The target was a hemerythrin-like domain-containing protein from Bacillota.

Target sequence: MRAEFDESLVTGNEMIDSQHKELIDKINKLLDSCETSKDKVVSVKTLDYLADYTEFHFGEEEKLQEEITYPGVEKHKEEHEKLRQVVRDLYNMLEEEEGPSAAFVEAVNKNVVEWLYNHIKTFDRSVAEYKFMHENGERL

Starting nanobody, numbered sequentially along the chain: QLQLVESGGGLVQAGGSMRLSCAASGTFTPGLMGWHRQAPGKQRELVAKIGALRTDYDDSVKGRFTISRDNTKNTVYLQMNSLKVEDTAVYYCAAAELGRDEFAYWGQGTQVTVSS

The two are predicted to dock like this:
């Protein structure tokens, strides 16, 4: 199974939408690596790429929210911390199971892919809508 | 372009401590950062690296060295405790492009000398 960036995920903010596409690419690369290799080192390295990009993306979102004084910033930061914990749990699974298992792949699909879809559709879209109204109000 | 500037090196007695700093400037994109060292006549070797959620250490420094990162200052640190004469080297800060594990950006280096 692979994640897709489709119309239902578009927020309307070009930076955020581009970064969501890259996050989806990183997730799919992780899933691809689990099909081609059972080597723990390969999976840890590929998960590192996802984790590093995720942290970059969270920083950009939080910076945007602060710039526009988004009232939901603390709730959004809490959601980001939930994903950080999911990624930490994935590292532990790789270590304990000495590589990617079927359970690891299931956890990626359930706890990363589903989280991302829900997060984009509920939280990131709301931030993008708030930014649009804030900027148009400033032009008046 | 990313620029890296190390500071904090110098002379220290064996058993002592020292903290290195590496300030990043320019168009900085968060990614893998780390410290390498090169003793005279030896090849440059990885000492420690730090990603978003993980750190890795060379076995020779585990328990003695700690890498940390302050993204608000674009700075990475190396706290070196229980220093040994064998730790004497030029220490280089390095960074990889986001999503890569190959260090592409390097500082000029700072000398650490541990005397017995």
């Amino acid at each position: 199974m692979r994640a897709e960036f489709d119309e239902s995920l578009v927020t309307g903010n070009e930076m955020i939408d581009s970064q969501h596409k890259e996050l989806i690419d990183k997730i799919n690369k992780l899933l691809d690596s689990c099909e081609t290799s059972k080597d723990k080192v390969v999976s840890v390295k590929t998960l590192d790429y996802l984790a590093d990009y995720t942290e970059f993306h969270f920083g950009e979102e939080e910076k945007l929210q602060e710039e526009i004084t988004y009232p939901g910033v603390e709730k959004h930061k809490e959601e980001h911390e939930k994903l950080r914990q999911v990624v930490r749990d994935l590292y532990n699974m790789l270590e304990e199971e000495e590589g990617p298992s079927a359970a690891f792949v299931e956890a990626v699909n359930k706890n990363v892919v589903e989280w991302l879809y829900n997060h984009i559709k509920t939280f990131d879209r709301s931030v993008a809508e708030y930014k649009f109204m804030h900027e148009n109000g400033e032009r008046l | 372009q990313l620029q890296l500037v190390e500071s904090g090196g110098g002379l220290v007695q064996a058993g002592g401590s020292m903290r290195l700093s590496c300030a990043a400037s320019g168009t900085f994109t968060p990614g893998l950062m780390g410290w390498h060292r090169q003793a005279p006549g030896k090849q440059r070797e990885l000492v420690a690296k730090i990603g978003a959620l993980r750190t890795d250490y060379d076995d020779s420094v585990k328990g003695r060295f700690t890498i940390s990162r302050d993204n608000t200052k674009n700075t990475v640190y190396l706290q070196m405790n229980s220093l040994k004469v064998e730790d004497t080297a030029v220490y280089y800060c390095a960074a990889a492009e986001l999503g890569r594990d190959e260090f592409a950006y390097w500082g000029q280096g700072t000398q650490v000398t541990v005397s017995s």

Every structure and binding effect described here was computed, not measured.

The first round tried L53D in the binder's CDR2. Were it adopted, the model predicted, the target would be held far more weakly. The leucine had rested against target A51, V87 and Y91, and with aspartate no reliable binding pose emerged. Burying a short, charged side chain on that largely nonpolar patch was probably too costly.

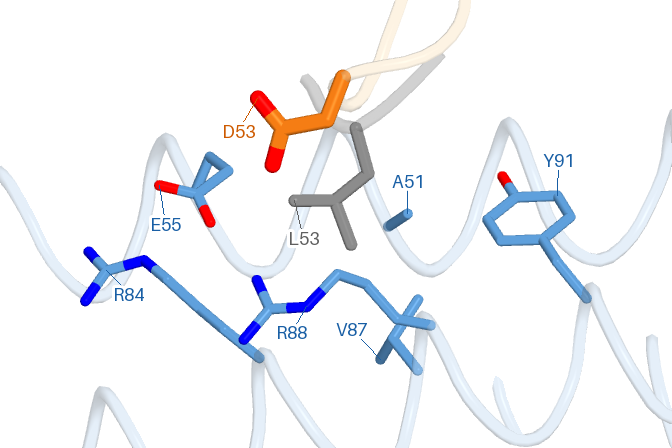
L53D, with the old side chain in gray, the new one in orange and target residues including A51, V87 and Y91 in blue. Only one of the repeated predictions is pictured each time, with dashes for its possible hydrogen bonds; the description keeps to bonds found in a majority of the models.

Per the model, L98V in CDR3 probably left recognition of the target intact. Valine kept the leucine's contacts with target Y53 and F56 but no longer reached D52. Elsewhere, binder D101 gained a hydrogen bond to target Y49, while binder T29 came off target F56. With no net gain, leucine stayed.

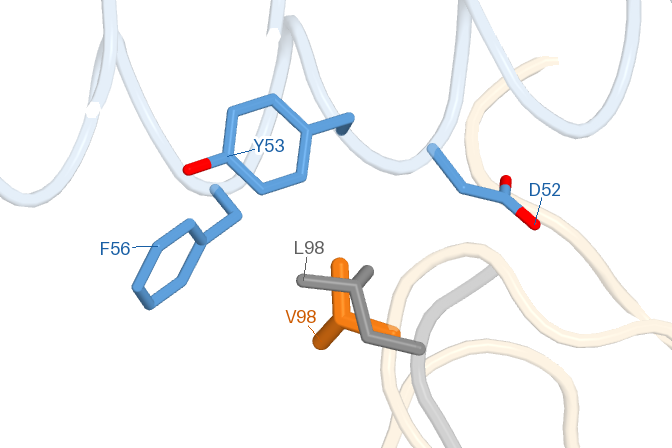
L98V beside target D52, Y53 and F56.

The D101T form, also changed in CDR3, was predicted to perform far worse than the running best. The aspartate had formed a salt bridge with target K45, and the variant could not be placed with confidence. Losing the negative charge was a plausible cause.

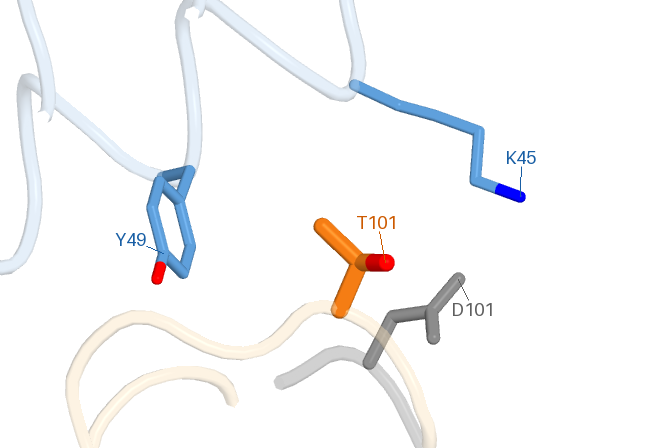
D101T with target K45 and Y49.

With L53Y adopted, the target was expected to be held more tightly. Tyrosine kept the contacts with target A51, V87 and Y91, added E55 and R88, and hydrogen-bonded to E55. The pose shifted, taking binder T29 off target F56 and binder L98 off target D52 and Y53. The ring's wider coverage apparently outweighed those losses, and L53Y was carried forward.

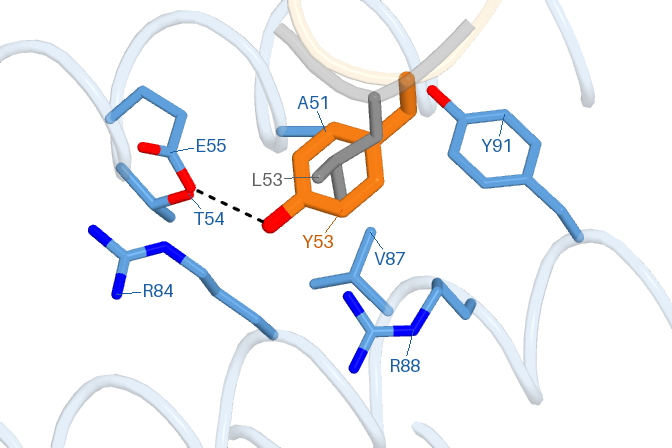
L53Y among target A51, E55, V87, R88 and Y91.

According to the model, R54W in CDR2 probably impaired recognition severely. The arginine had lain against target V44, D48 and Y91, forming a salt bridge with D48. Tryptophan gave no dependable pose, suggesting that a rigid, neutral ring could not replace a flexible chain with a positive tip.

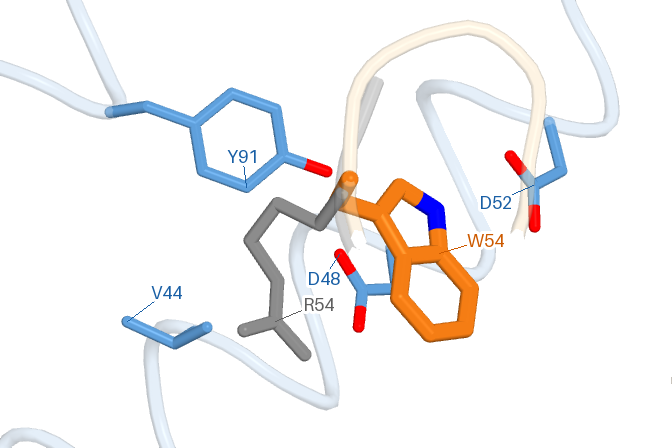
R54W laid onto the earlier pose, with target V44, D48, D52 and Y91.

Against the target, the E102D form performed on a par with the running best in the prediction. Neither acid made steady contact from this CDR3 position, so shortening it presumably changed little. The edit was not kept.

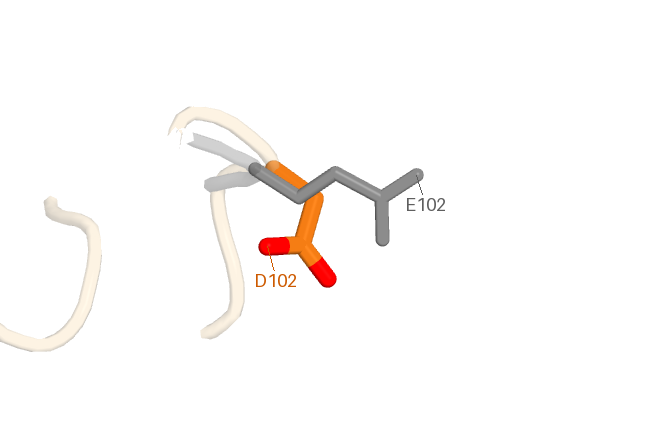
E102D, with the old binder laid onto the new pose and no target residue near enough to draw.

Had Y53N been adopted, the predicted hold on the target would have been much weaker. The binder's tyrosine had spanned target A51, E55, V87, R88 and Y91, whereas asparagine yielded no trustworthy pose. Like aspartate, it was probably too short and polar, so charge alone seemed not to be the problem here.

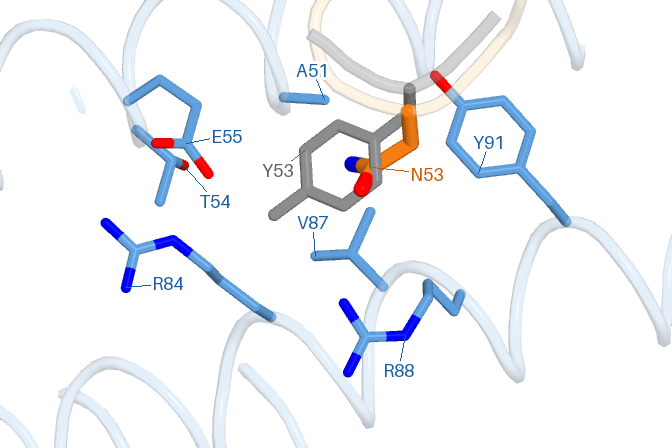
Y53N with target A51, E55, V87, R88 and Y91.

Per the model, L98F probably left recognition unchanged. Phenylalanine touched target F56 just as leucine had. Binder D101 gained a hydrogen bond to target Y49, but binder D56 came near the like-charged target D48, and binder Y53 lost its packing against target E55. The larger side chain offered no evident advantage and was dropped.

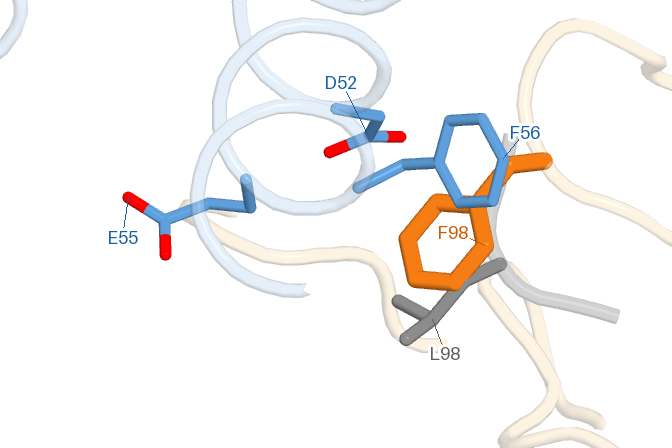
L98F near target D52, E55 and F56.

The binder's Y53Q form was computed to perform about as well as the running best. Glutamine retained target V87 and Y91 and hydrogen-bonded to the backbone of R84. The pose shifted, restoring binder L98's contact with target Y53 and binder D101's salt bridge with target K45. Those gains may have offset the missing ring, but tyrosine stayed.

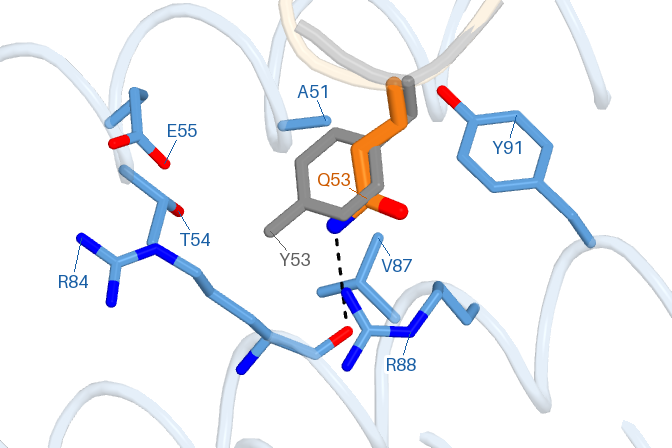
Y53Q with target E55, R84, V87 and Y91.

Were D101I adopted, the target would be held more weakly, the model indicated. In the running best, the aspartate simply leaned on target Y49, and isoleucine did the same, so the contacts did not explain the drop. As with threonine, removing the charge may have mattered.

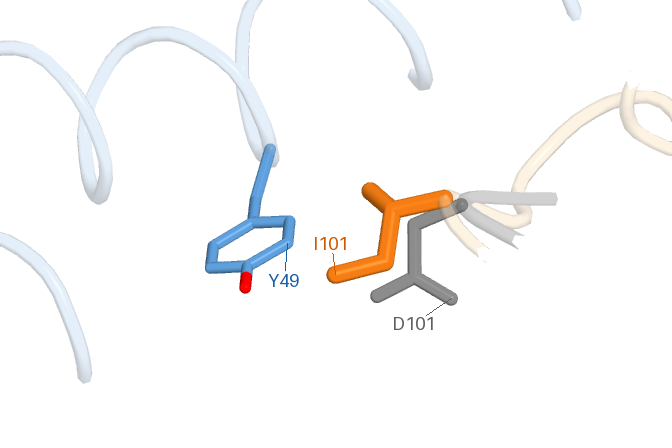
D101I beside target Y49.

By the model's account, G99V in CDR3 probably enhanced recognition. Glycine had only grazed target Y53 and F56, while valine reached target E22 in a shifted pose. Binder L98 gained contact with target D52 and a backbone hydrogen bond to target K26. These additions seemed to outweigh binder D56 approaching target D48 and binder Y53 losing its packing against target E55. G99V joined L53Y in the running best.

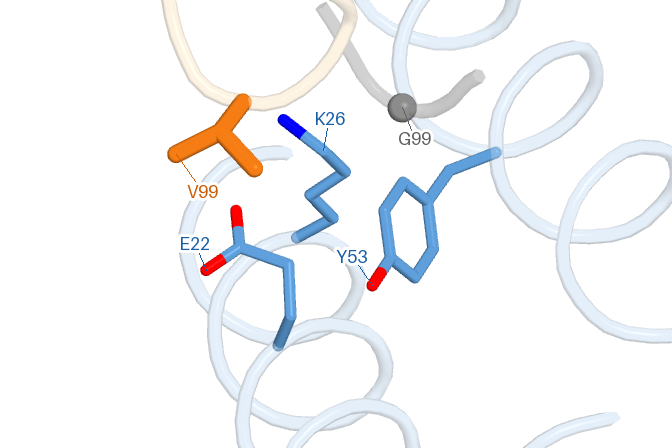
G99V with target E22, K26 and Y53, the old binder laid onto the new pose.

Against the target, the binder's Y53F form was predicted to match the running best. Phenylalanine gave up the hydrogen bond to target E55, kept A51, V87, R88 and Y91, and added R84. That suggested the ring mattered more than the hydroxyl. Tyrosine was retained.

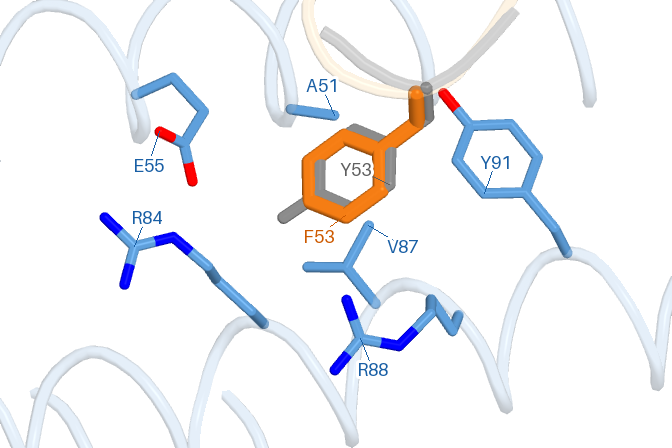
Y53F among target A51, E55, R84, V87, R88 and Y91.

With A52Y in CDR2, the target was expected to be held far more weakly. The alanine had sat against target E55, its backbone hydrogen-bonded to target D52. No convincing pose was found for the variant, perhaps because this version of the loop could not accommodate a large ring so near the helix.

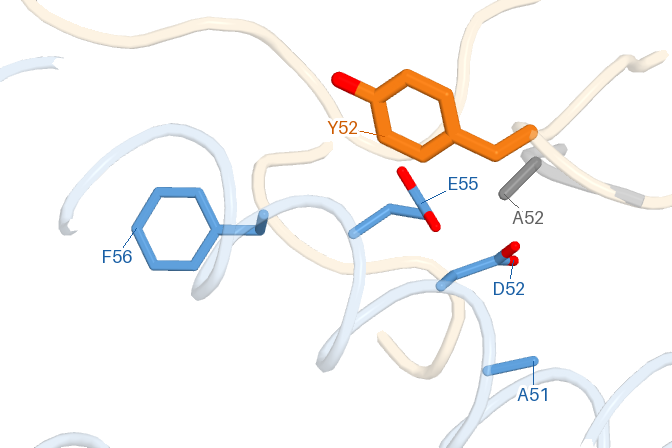
A52Y laid onto the earlier pose, with target A51, D52, E55 and F56.

Per the model, G51R in CDR2 probably improved recognition. Glycine had scarcely reached target D52, but arginine lay against both D48 and D52 and formed salt bridges with them, a natural match for this acidic stretch of helix. Binder D56 no longer sat close to target D48, and binder D101 regained its salt bridge with target K45. Binder V99 moved from target E22 to K26 and Y49, while binder L98 lost its backbone bond to target K26. G51R was carried forward.

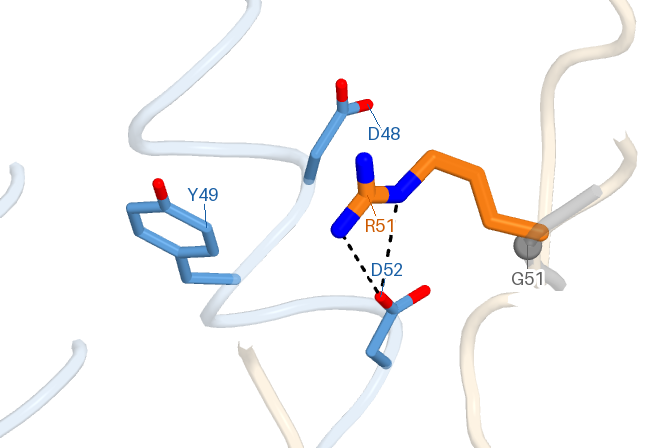
G51R with target D48, Y49 and D52.

On this new background, the binder's Y53F form performed level with the running best in the model. It lost the hydrogen bond to target E55 but packed against E55 and R84 as well as the tyrosine's other partners. The hydroxyl again looked dispensable, though removing it gained nothing and tyrosine stayed.

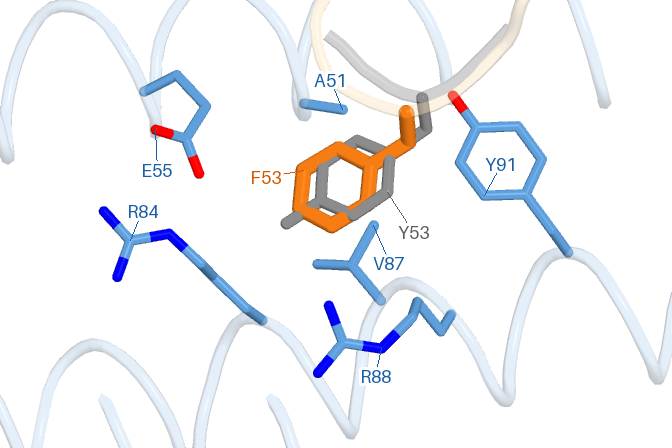
Y53F beside target E55, R84, V87, R88 and Y91.

Had Y53Q been adopted at this stage, the predicted grip would have weakened. Glutamine touched target A51, V87 and Y91 but lost R88 and the hydrogen bond to E55. Unlike in its earlier round, it brought no gains elsewhere, possibly because the salt bridge to target K45 was already in place.

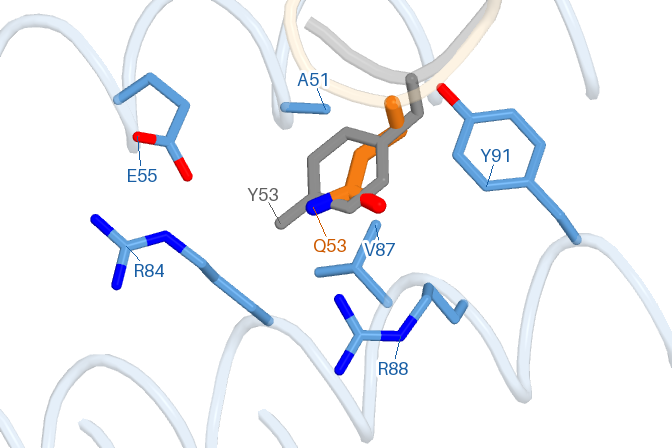
Y53Q among target A51, E55, V87, R88 and Y91.

In the model, T29S in CDR1 probably left recognition intact. Both threonine and serine merely brushed target F56, so the lost methyl group presumably contributed little. The running best was unchanged.

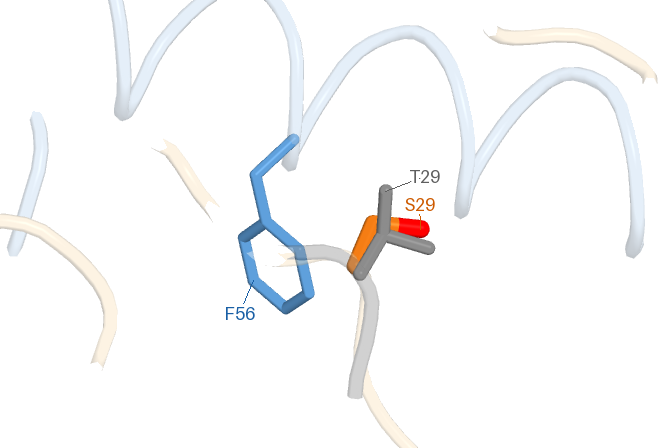
T29S near target F56.

Retried with binder R51 present, the A52Y form was predicted to perform on a par with the running best. Tyrosine lay against target D52 and E55, giving up alanine's contact with target A51 and its backbone bond to D52, while binder R51 lost its packing against target D52. The arginine's salt bridges may have anchored the loop enough to tolerate a previously disruptive edit. Alanine stayed.

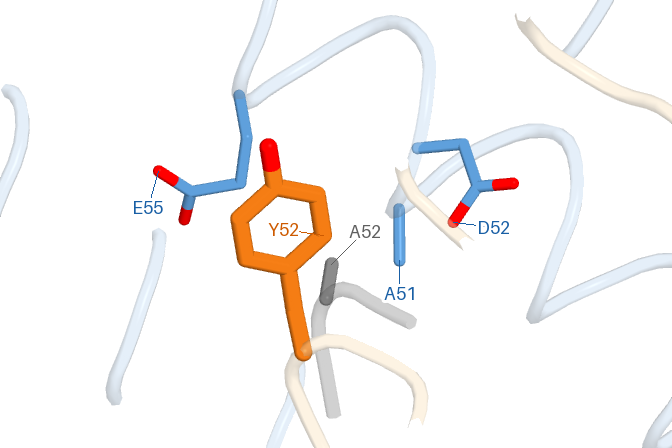
A52Y with target A51, D52 and E55.

The best design overall combined G51R, L53Y and G99V. Its modelled interface was confident, and it was predicted to bind far better than the starting nanobody.

Final sequence: QLQLVESGGGLVQAGGSMRLSCAASGTFTPGLMGWHRQAPGKQRELVAKIRAYRTDYDDSVKGRFTISRDNTKNTVYLQMNSLKVEDTAVYYCAAAELVRDEFAYWGQGTQVTVSS

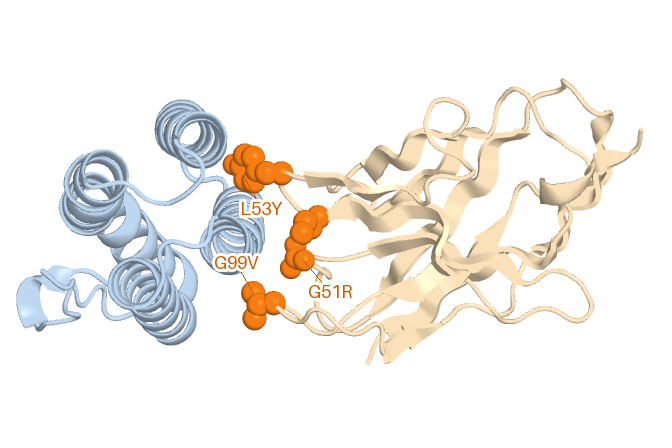
The whole final complex, with the target in pale blue, the binder in pale orange and the side chains that differ from the start as orange spheres.

Taken together, the predictions favored a CDR2 that matched two neighboring surfaces on the target's helices. Arginines at binder positions 51 and 54 suited the acidic patch of target D48 and D52. An aromatic ring at binder 53, either tyrosine or phenylalanine, suited the patch of target A51, V87, R88 and Y91, where glutamine kept pace in only one background. Alanine was the safer choice at binder 52, whose backbone bonded to target D52.

In CDR3, the predictions favored valine over glycine at 99, which ended up against target K26, Y49 and Y53, and aspartate at 101, facing target K45 and Y49. Binder 98 accepted each hydrophobic side chain tried against target F56, and conservative edits at binder 29 and 102 made little difference. The changes to avoid, by these predictions, were short polar or acidic residues at binder 53, tryptophan at 54, bulk at 52 without R51, and loss of the acid at 101.